How does an antibody grip a surface where charged side chains lie among hydrophobic ones and exposed backbone? Burying a polar group means stripping away its water, so a binder has to match both shape and chemistry. The target here is a lipoprotein SmpA/OmlA domain-containing protein from Nitrospiraceae, and the binder is an antibody Fv.

Target sequence: MDEFEAGIGQLTQDDLIRQFGYPQRLKKLPTGSEVWDYEFLAGNSRCVGYRVYFDENRRSQRWEPQGCRSDR

Starting design: VH: EVQLLESGGGLVQPGGSLRLSCAASGFTFDDFAMSWVRQAPGKGLEWVSAISISGDSAYYADSVKGRFTISRDNSKNTLYLQMNSLRAEDTAVYYCVKIPGISDDDDDDDIESWGRGTTVTVSS VL: QSVLTQPPSVSEAPGQRVTIACSGSSSNIGNQFVSWYQQLPGKAPTLLIYYTNKRPSGVSDRFSGSKSGTSASLAISGLQSEDEADYYCAAKQSKGFSYVFGGGTKVTVL

Co-folded model of the target and the binder:
Amino acid sequence: MDEFEAGIGQLTQDDLIRQFGYPQRLKKLPTGSEVWDYEFLAGNSRCVGYRVYFDENRRSQRWEPQGCRSDR
Amino acid sequence: EVQLLESGGGLVQPGGSLRLSCAASGFTFDDFAMSWVRQAPGKGLEWVSAISISGDSAYYADSVKGRFTISRDNSKNTLYLQMNSLRAEDTAVYYCVKIPGISDDDDDDDIESWGRGTTVTVSS
Amino acid sequence: QSVLTQPPSVSEAPGQRVTIACSGSSSNIGNQFVSWYQQLPGKAPTLLIYYTNKRPSGVSDRFSGSKSGTSASLAISGLQSEDEADYYCAAKQSKGFSYVFGGGTKVTVL
Repeated sequence: MDEFEAGIGQLTQDDLIRQFGYPQRLKKLPTGSEVWDYEFLAGNSRCVGYRVYFDENRRSQRWEPQGCRSDR
Repeated sequence: EVQLLESGGGLVQPGGSLRLSCAASGFTFDDFAMSWVRQAPGKGLEWVSAISISGDSAYYADSVKGRFTISRDNSKNTLYLQMNSLRAEDTAVYYCVKIPGISDDDDDDDIESWGRGTTVTVSS
Repeated sequence: QSVLTQPPSVSEAPGQRVTIACSGSSSNIGNQFVSWYQQLPGKAPTLLIYYTNKRPSGVSDRFSGSKSGTSASLAISGLQSEDEADYYCAAKQSKGFSYVFGGGTKVTVL
């Protein structure tokens, strides 16, 4: 999780896949930008969710916390 | 209702080529990443390839890298798999798969959807 | 060889409970969600379980999934003849882009 958060703002889409795998969900916004949802299982099976936003060059810009769909 | 219809399978000799198509309907095709999964006769499932929403990024299993090319035409709601240098081990049913997206309605899970498959036979 | 390991077959009498094991590693099941697919004879696979333990709409609550450590399990309670099928587990790999499947388990109703 710390490594993931630290990479946002630097890593591209390809970098994220290489280091953290394919996201659980993804969508293109009306603006043309992509949004990726990652869900990670912690050591006690707790889920931590991230929604990651990208610029037009497929570089990660920011993340926001996202409730895990697996907890629903 | 999501519908995915694969076509383009057939009988081909080793070293030959085929192009598979997957016609999509019942959802906004250009909002979703797509994938191909195959199943050899009497065997299990094997992931083959995936493609990003825009079509700009493509990913491949090691067994097909350099021989297969995934692509999409968002204006035609169609996913493609160009298969070159075919080998006997490529004989399989090929399934088109819609990868889950992010719903505007956050209360609903989006789930993957599978086509009915198209058969590729590579016969020496 | 499949990356995830499943028994080739399991069988039980109607009405009984059967479980299917799916063994993986820390590179997949250990920190990733597990999906299960049902493949009826001559048909395409259909999603049975996602996110380890959730059922899509229309899937009977006789089907349940769980995982512990690097292993996952599918349980079918109240076994019926229409449950005779092949069942596959799957998970994504923790790194890179690949999705891995089990070799499949044939369920037979005695």

All structures and outcomes are computed rather than measured, with each effect resting on how a predicted interface is rated. Numbering is sequential along each chain. Antibody residues are marked heavy-chain or light-chain, and unmarked ones belong to the target. Each variant is compared with the parent, the best design up to that point.

What does heavy-chain D107N do in CDR-H3, where the aspartate has a backbone hydrogen bond to R72?

Result: Predicted affinity is essentially unchanged, and the parent stays. The asparagine only grazes R72, suggesting that neither the bond nor this charge is essential.

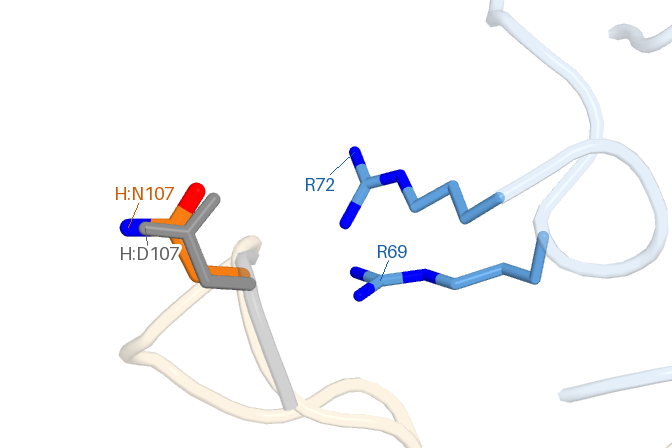
Heavy-chain D107N near R69 and R72, with the old side chain gray, the new one orange and target residues blue. Only one of the repeated predictions is pictured each time, with dashes for its possible hydrogen bonds; a bond that most other predictions lack is treated as absent in the text.

Heavy-chain I99, in CDR-H3, rests against Y22. How does I99F fare?

Result: Predicted affinity increases greatly, and this variant becomes the parent. The phenylalanine lies against P23, R25 and L26. Heavy-chain D30 and D31 gain backbone hydrogen bonds to K28, although salt bridges to K27 and R58 are lost. The larger ring probably fills space beside the target strand and helps seat the neighbouring loop.

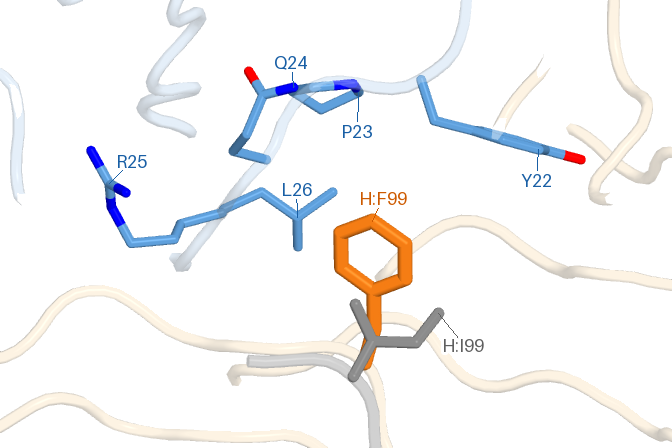
Heavy-chain I99F beside the target stretch from Y22 to L26.

In CDR-H2, heavy-chain Y59 hydrogen-bonds to D14 and touches I17. What follows from Y59H?

Result: The mutation is predicted to be tolerated, with no real change, and is not kept. Histidine makes only faint contact with D14, I17 and Y22, so the tyrosine's interactions appear dispensable.

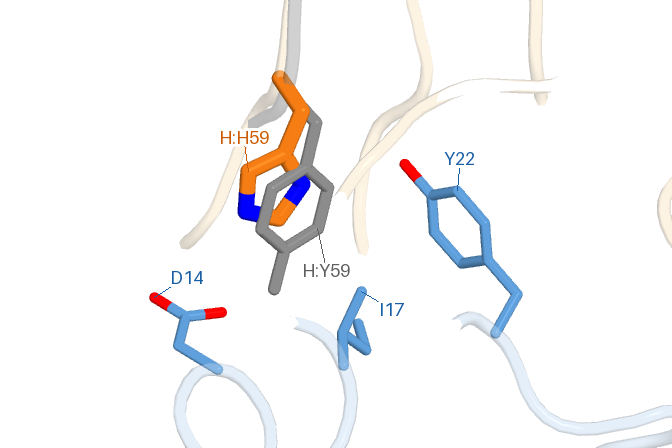
Heavy-chain Y59H with D14, I17 and Y22.

What happens with light-chain F33V, which replaces a CDR-L1 ring nestled among Q24, E39, L41 and S70?

Result: This variant is predicted to bind worse. Valine scarcely reaches Q24 and S70, and light-chain Y51 loses its contact with Q24. The side chain seems too short to span this patch.

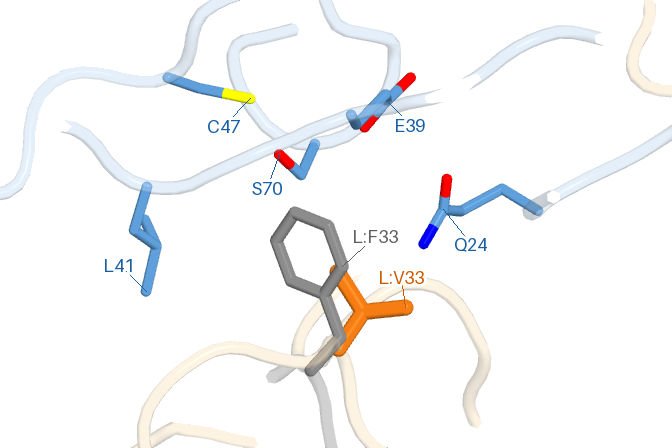
Light-chain F33V among Q24, E39, L41 and S70.

Heavy-chain D108, in CDR-H3, has a backbone hydrogen bond to R69. Does lengthening it with D108E matter?

Result: The modelled interface improves, and the mutation joins heavy-chain I99F in the parent. Glutamate keeps the same charge and the same backbone bond, so the contacts do not explain the gain.

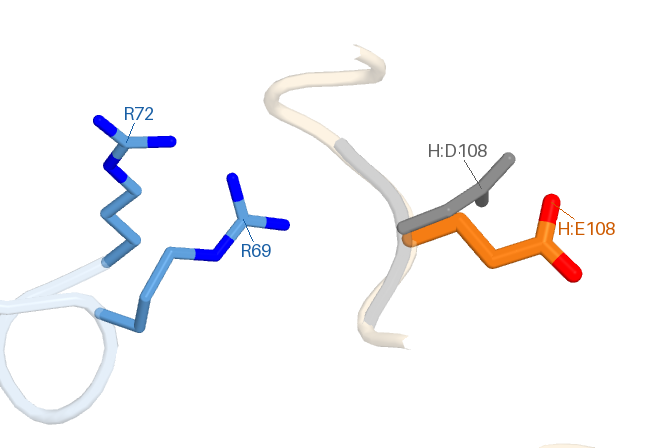
Heavy-chain D108E near R69 and R72.

What if heavy-chain Y59D puts an acid in place of the tyrosine that meets D14 and I17?

Result: Predicted affinity decreases. The aspartate hydrogen-bonds to Y22, while light-chain F97 loses contacts with R18 and Y22. Since histidine is tolerated with little contact, a negative charge near D14 is a likelier cause than the missing tyrosine.

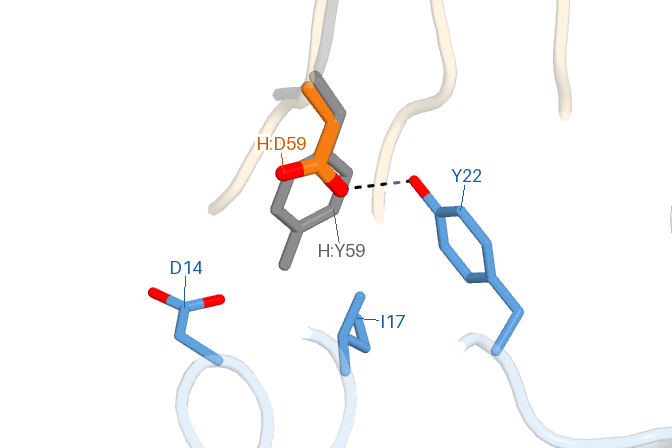
Heavy-chain Y59D with D14, I17 and Y22.

Light-chain F33Y adds a hydroxyl to the ring that touches Q24, E39, L41 and S70. What is its effect?

Result: The modelled interface deteriorates. Tyrosine retains those contacts and adds hydrogen bonds to E39 and S70, but heavy-chain contacts with R25, R58 and R69 are lost. Accommodating the hydroxyl may shift the antibody at a cost the new bonds cannot repay.

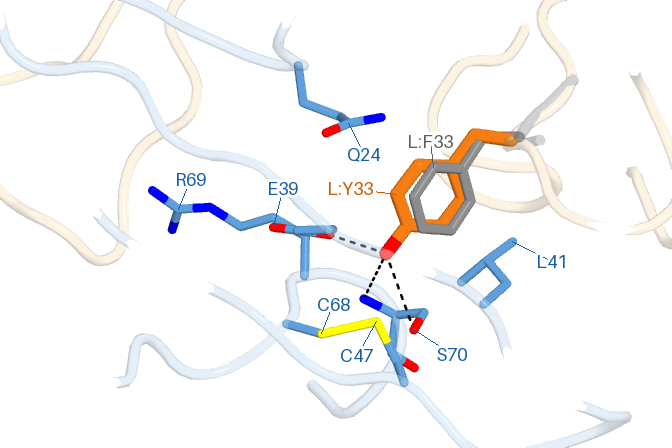
Light-chain F33Y among Q24, E39, L41 and S70.

Heavy-chain I53, in CDR-H2, sits against L26, K27, K28 and E34. How does I53R compare?

Result: It is predicted to bind far worse. Arginine forms a salt bridge with E34 but gives up the isoleucine's packing, and heavy-chain D31 loses its hold on K27 and K28. A long cation probably fits poorly beside a leucine and two lysines.

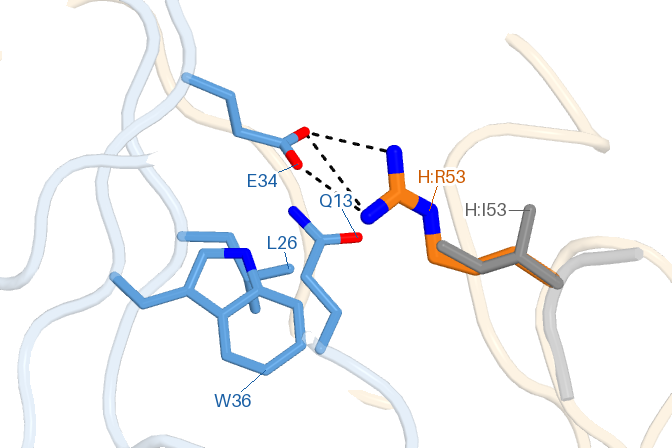
Heavy-chain I53R near L26, E34 and W36, with the old binder laid onto the new pose.

In CDR-L2, light-chain Y51 touches Q24, R69 and S70 and hydrogen-bonds to R25. What comes of Y51N?

Result: Predicted affinity decreases sharply. Asparagine only brushes R25, E39, R69 and S70. It can form hydrogen bonds, but apparently lacks the reach and broad face needed here.

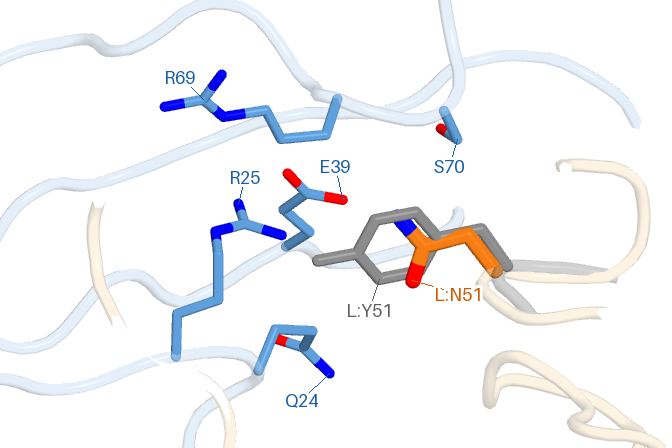
Light-chain Y51N with Q24, R25, E39, R69 and S70.

Heavy-chain F99 now contacts Y22, P23, R25 and L26. Where does F99V lead?

Result: The modelled interface deteriorates severely. Valine hardly meets Y22, and the backbone pairing of heavy-chain D31 with K28 disappears, although heavy-chain D104 regains its salt bridge to K27. Together with the isoleucine comparison, this suggests that smaller, branched side chains underfill the site.

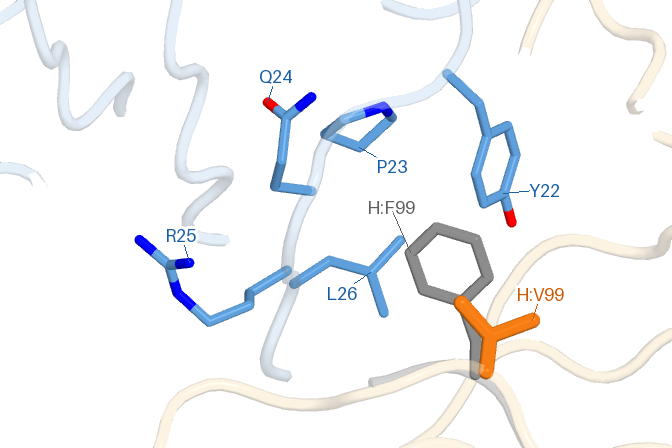
Heavy-chain F99V beside the target stretch from Y22 to L26.

What does heavy-chain D56Y change in CDR-H2, where the aspartate lies against R58 in a salt bridge?

Result: Predicted affinity holds about level, and the parent is retained. Tyrosine rests on R58 and hydrogen-bonds to it, plausibly compensating for the lost charge pair.

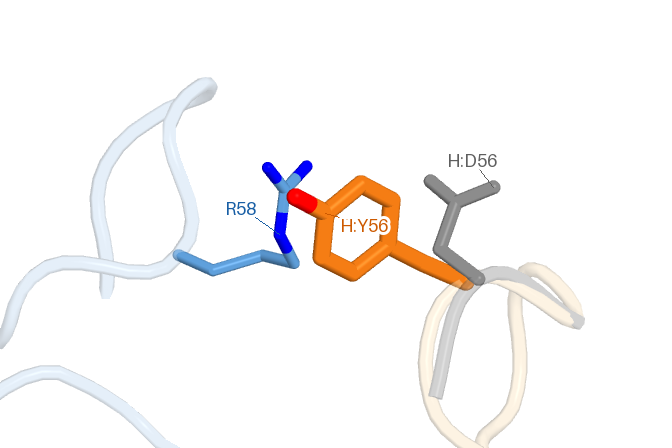
Heavy-chain D56Y next to R58.

Light-chain G96, in CDR-L3, pairs its backbone with those of I17 and R18. How does G96T fare?

Result: The mutation is predicted to be highly damaging. Those hydrogen bonds vanish, leaving threonine in marginal contact with G21. Glycine probably permits a backbone shape or close approach that a branched residue cannot.

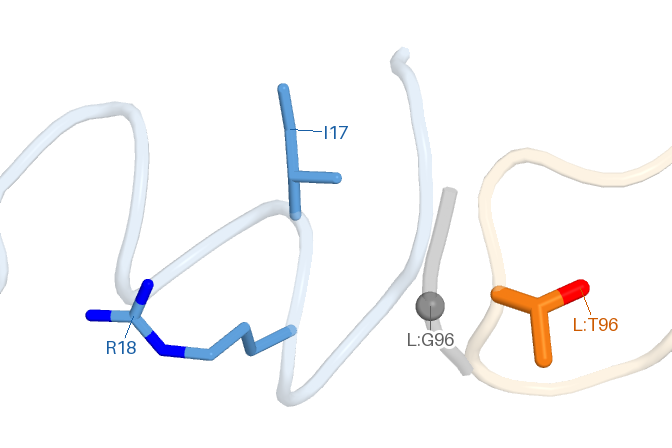
Light-chain G96T beside I17 and R18.

What about light-chain Y51W, which enlarges the ring that meets Q24, R69 and S70 and hydrogen-bonds to R25?

Result: This variant is predicted to bind much worse. Tryptophan leans on R25 and R69 but loses the hydrogen bond and the packing against Q24 and S70. With asparagine also disfavored, the site seems to need tyrosine's particular size and polarity.

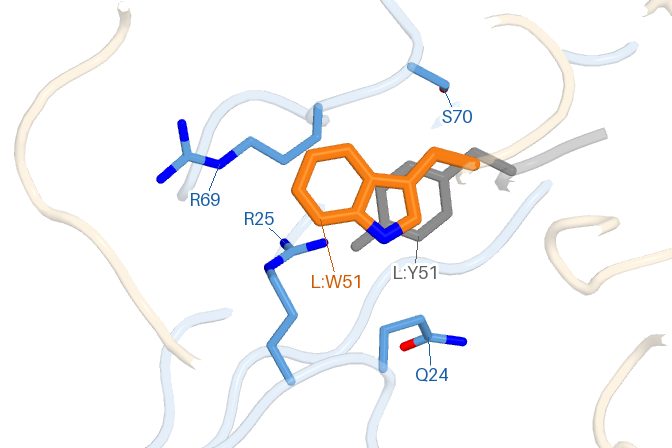
Light-chain Y51W with Q24, R25, R69 and S70.

Heavy-chain P100, in CDR-H3, touches R25 and pairs its backbone with that of L26. What does P100I do?

Result: Predicted affinity decreases steeply. The complex cannot be placed reliably, so new contacts are unknown. Proline may hold the loop in a shape suited to pairing with the strand.

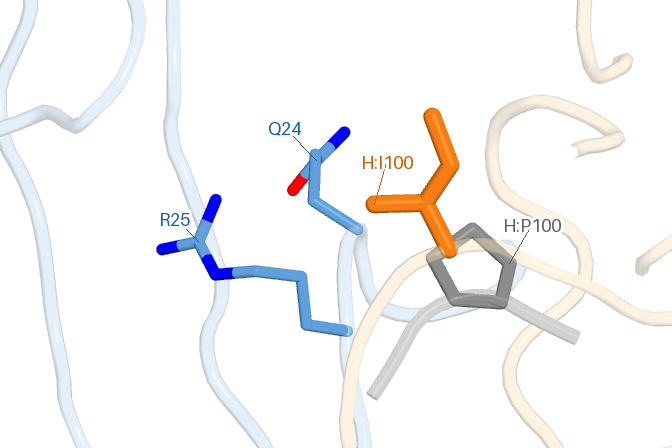
Heavy-chain P100I near Q24 and R25, with the variant laid onto the parent's pose.

How does heavy-chain I53W affect the position that contacts L26, K27, K28 and E34?

Result: The modelled interface deteriorates greatly. Tryptophan touches K28 and E34 and hydrogen-bonds to the latter, but leaves L26 and K27. As with arginine, a bond to E34 seems a poor exchange for compact packing.

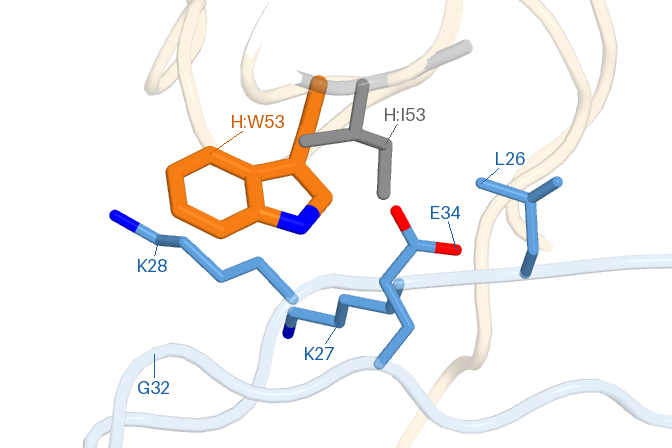
Heavy-chain I53W with L26, K27, K28 and E34.

Light-chain K92, in CDR-L3, lies against Y22 and hydrogen-bonds to the backbone of F20 and Y22. What happens when K92D reverses its charge?

Result: The change is predicted to be very damaging, and the modelled arrangement is too uncertain to read contacts from. A likely reason is that aspartate is shorter and cannot donate hydrogen bonds to backbone carbonyls as lysine does.

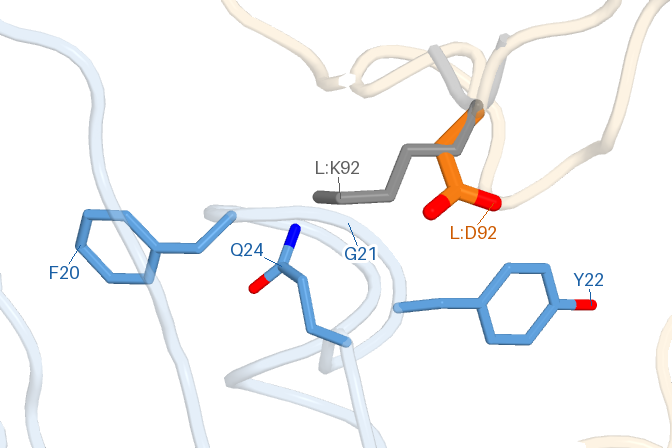
Light-chain K92D near F20, G21, Y22 and Q24, with the variant laid onto the parent's pose.

Which design comes out best? It carries heavy-chain I99F and D108E, has a confidently modelled interface, and is predicted to bind far better than the starting design.

Final design: VH: EVQLLESGGGLVQPGGSLRLSCAASGFTFDDFAMSWVRQAPGKGLEWVSAISISGDSAYYADSVKGRFTISRDNSKNTLYLQMNSLRAEDTAVYYCVKFPGISDDDDEDDIESWGRGTTVTVSS VL: QSVLTQPPSVSEAPGQRVTIACSGSSSNIGNQFVSWYQQLPGKAPTLLIYYTNKRPSGVSDRFSGSKSGTSASLAISGLQSEDEADYYCAAKQSKGFSYVFGGGTKVTVL

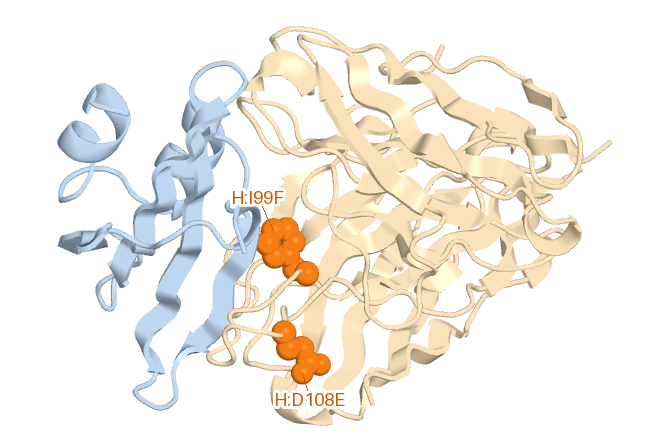
The final complex, with the target pale blue, the binder pale orange and the heavy-chain I99F and D108E side chains as orange spheres.

What does this target want from a binder? Along Y22 to K28, the predictions favor closely fitted nonpolar side chains: an aromatic ring at heavy-chain 99, proline at heavy-chain 100 and compact isoleucine at heavy-chain 53. Around Q24 and S70 they favor light-chain F33 and Y51, the tyrosine also bonding to R25. The target backbone from I17 to Y22 is best served by light-chain G96 and K92. Near R69, glutamate is preferred to aspartate at heavy-chain 108, for unclear reasons.

The predictions leave room for tyrosine at heavy-chain 56, histidine at heavy-chain 59 and asparagine at heavy-chain 107. They argue against acids at heavy-chain 59 or light-chain 92, against replacing the backbone-pairing glycine or proline with branched residues, and against shrinking the closely fitted rings. They also disfavor bulkier residues at heavy-chain 53 and light-chain 33 and 51, even where these add a hydrogen bond or salt bridge.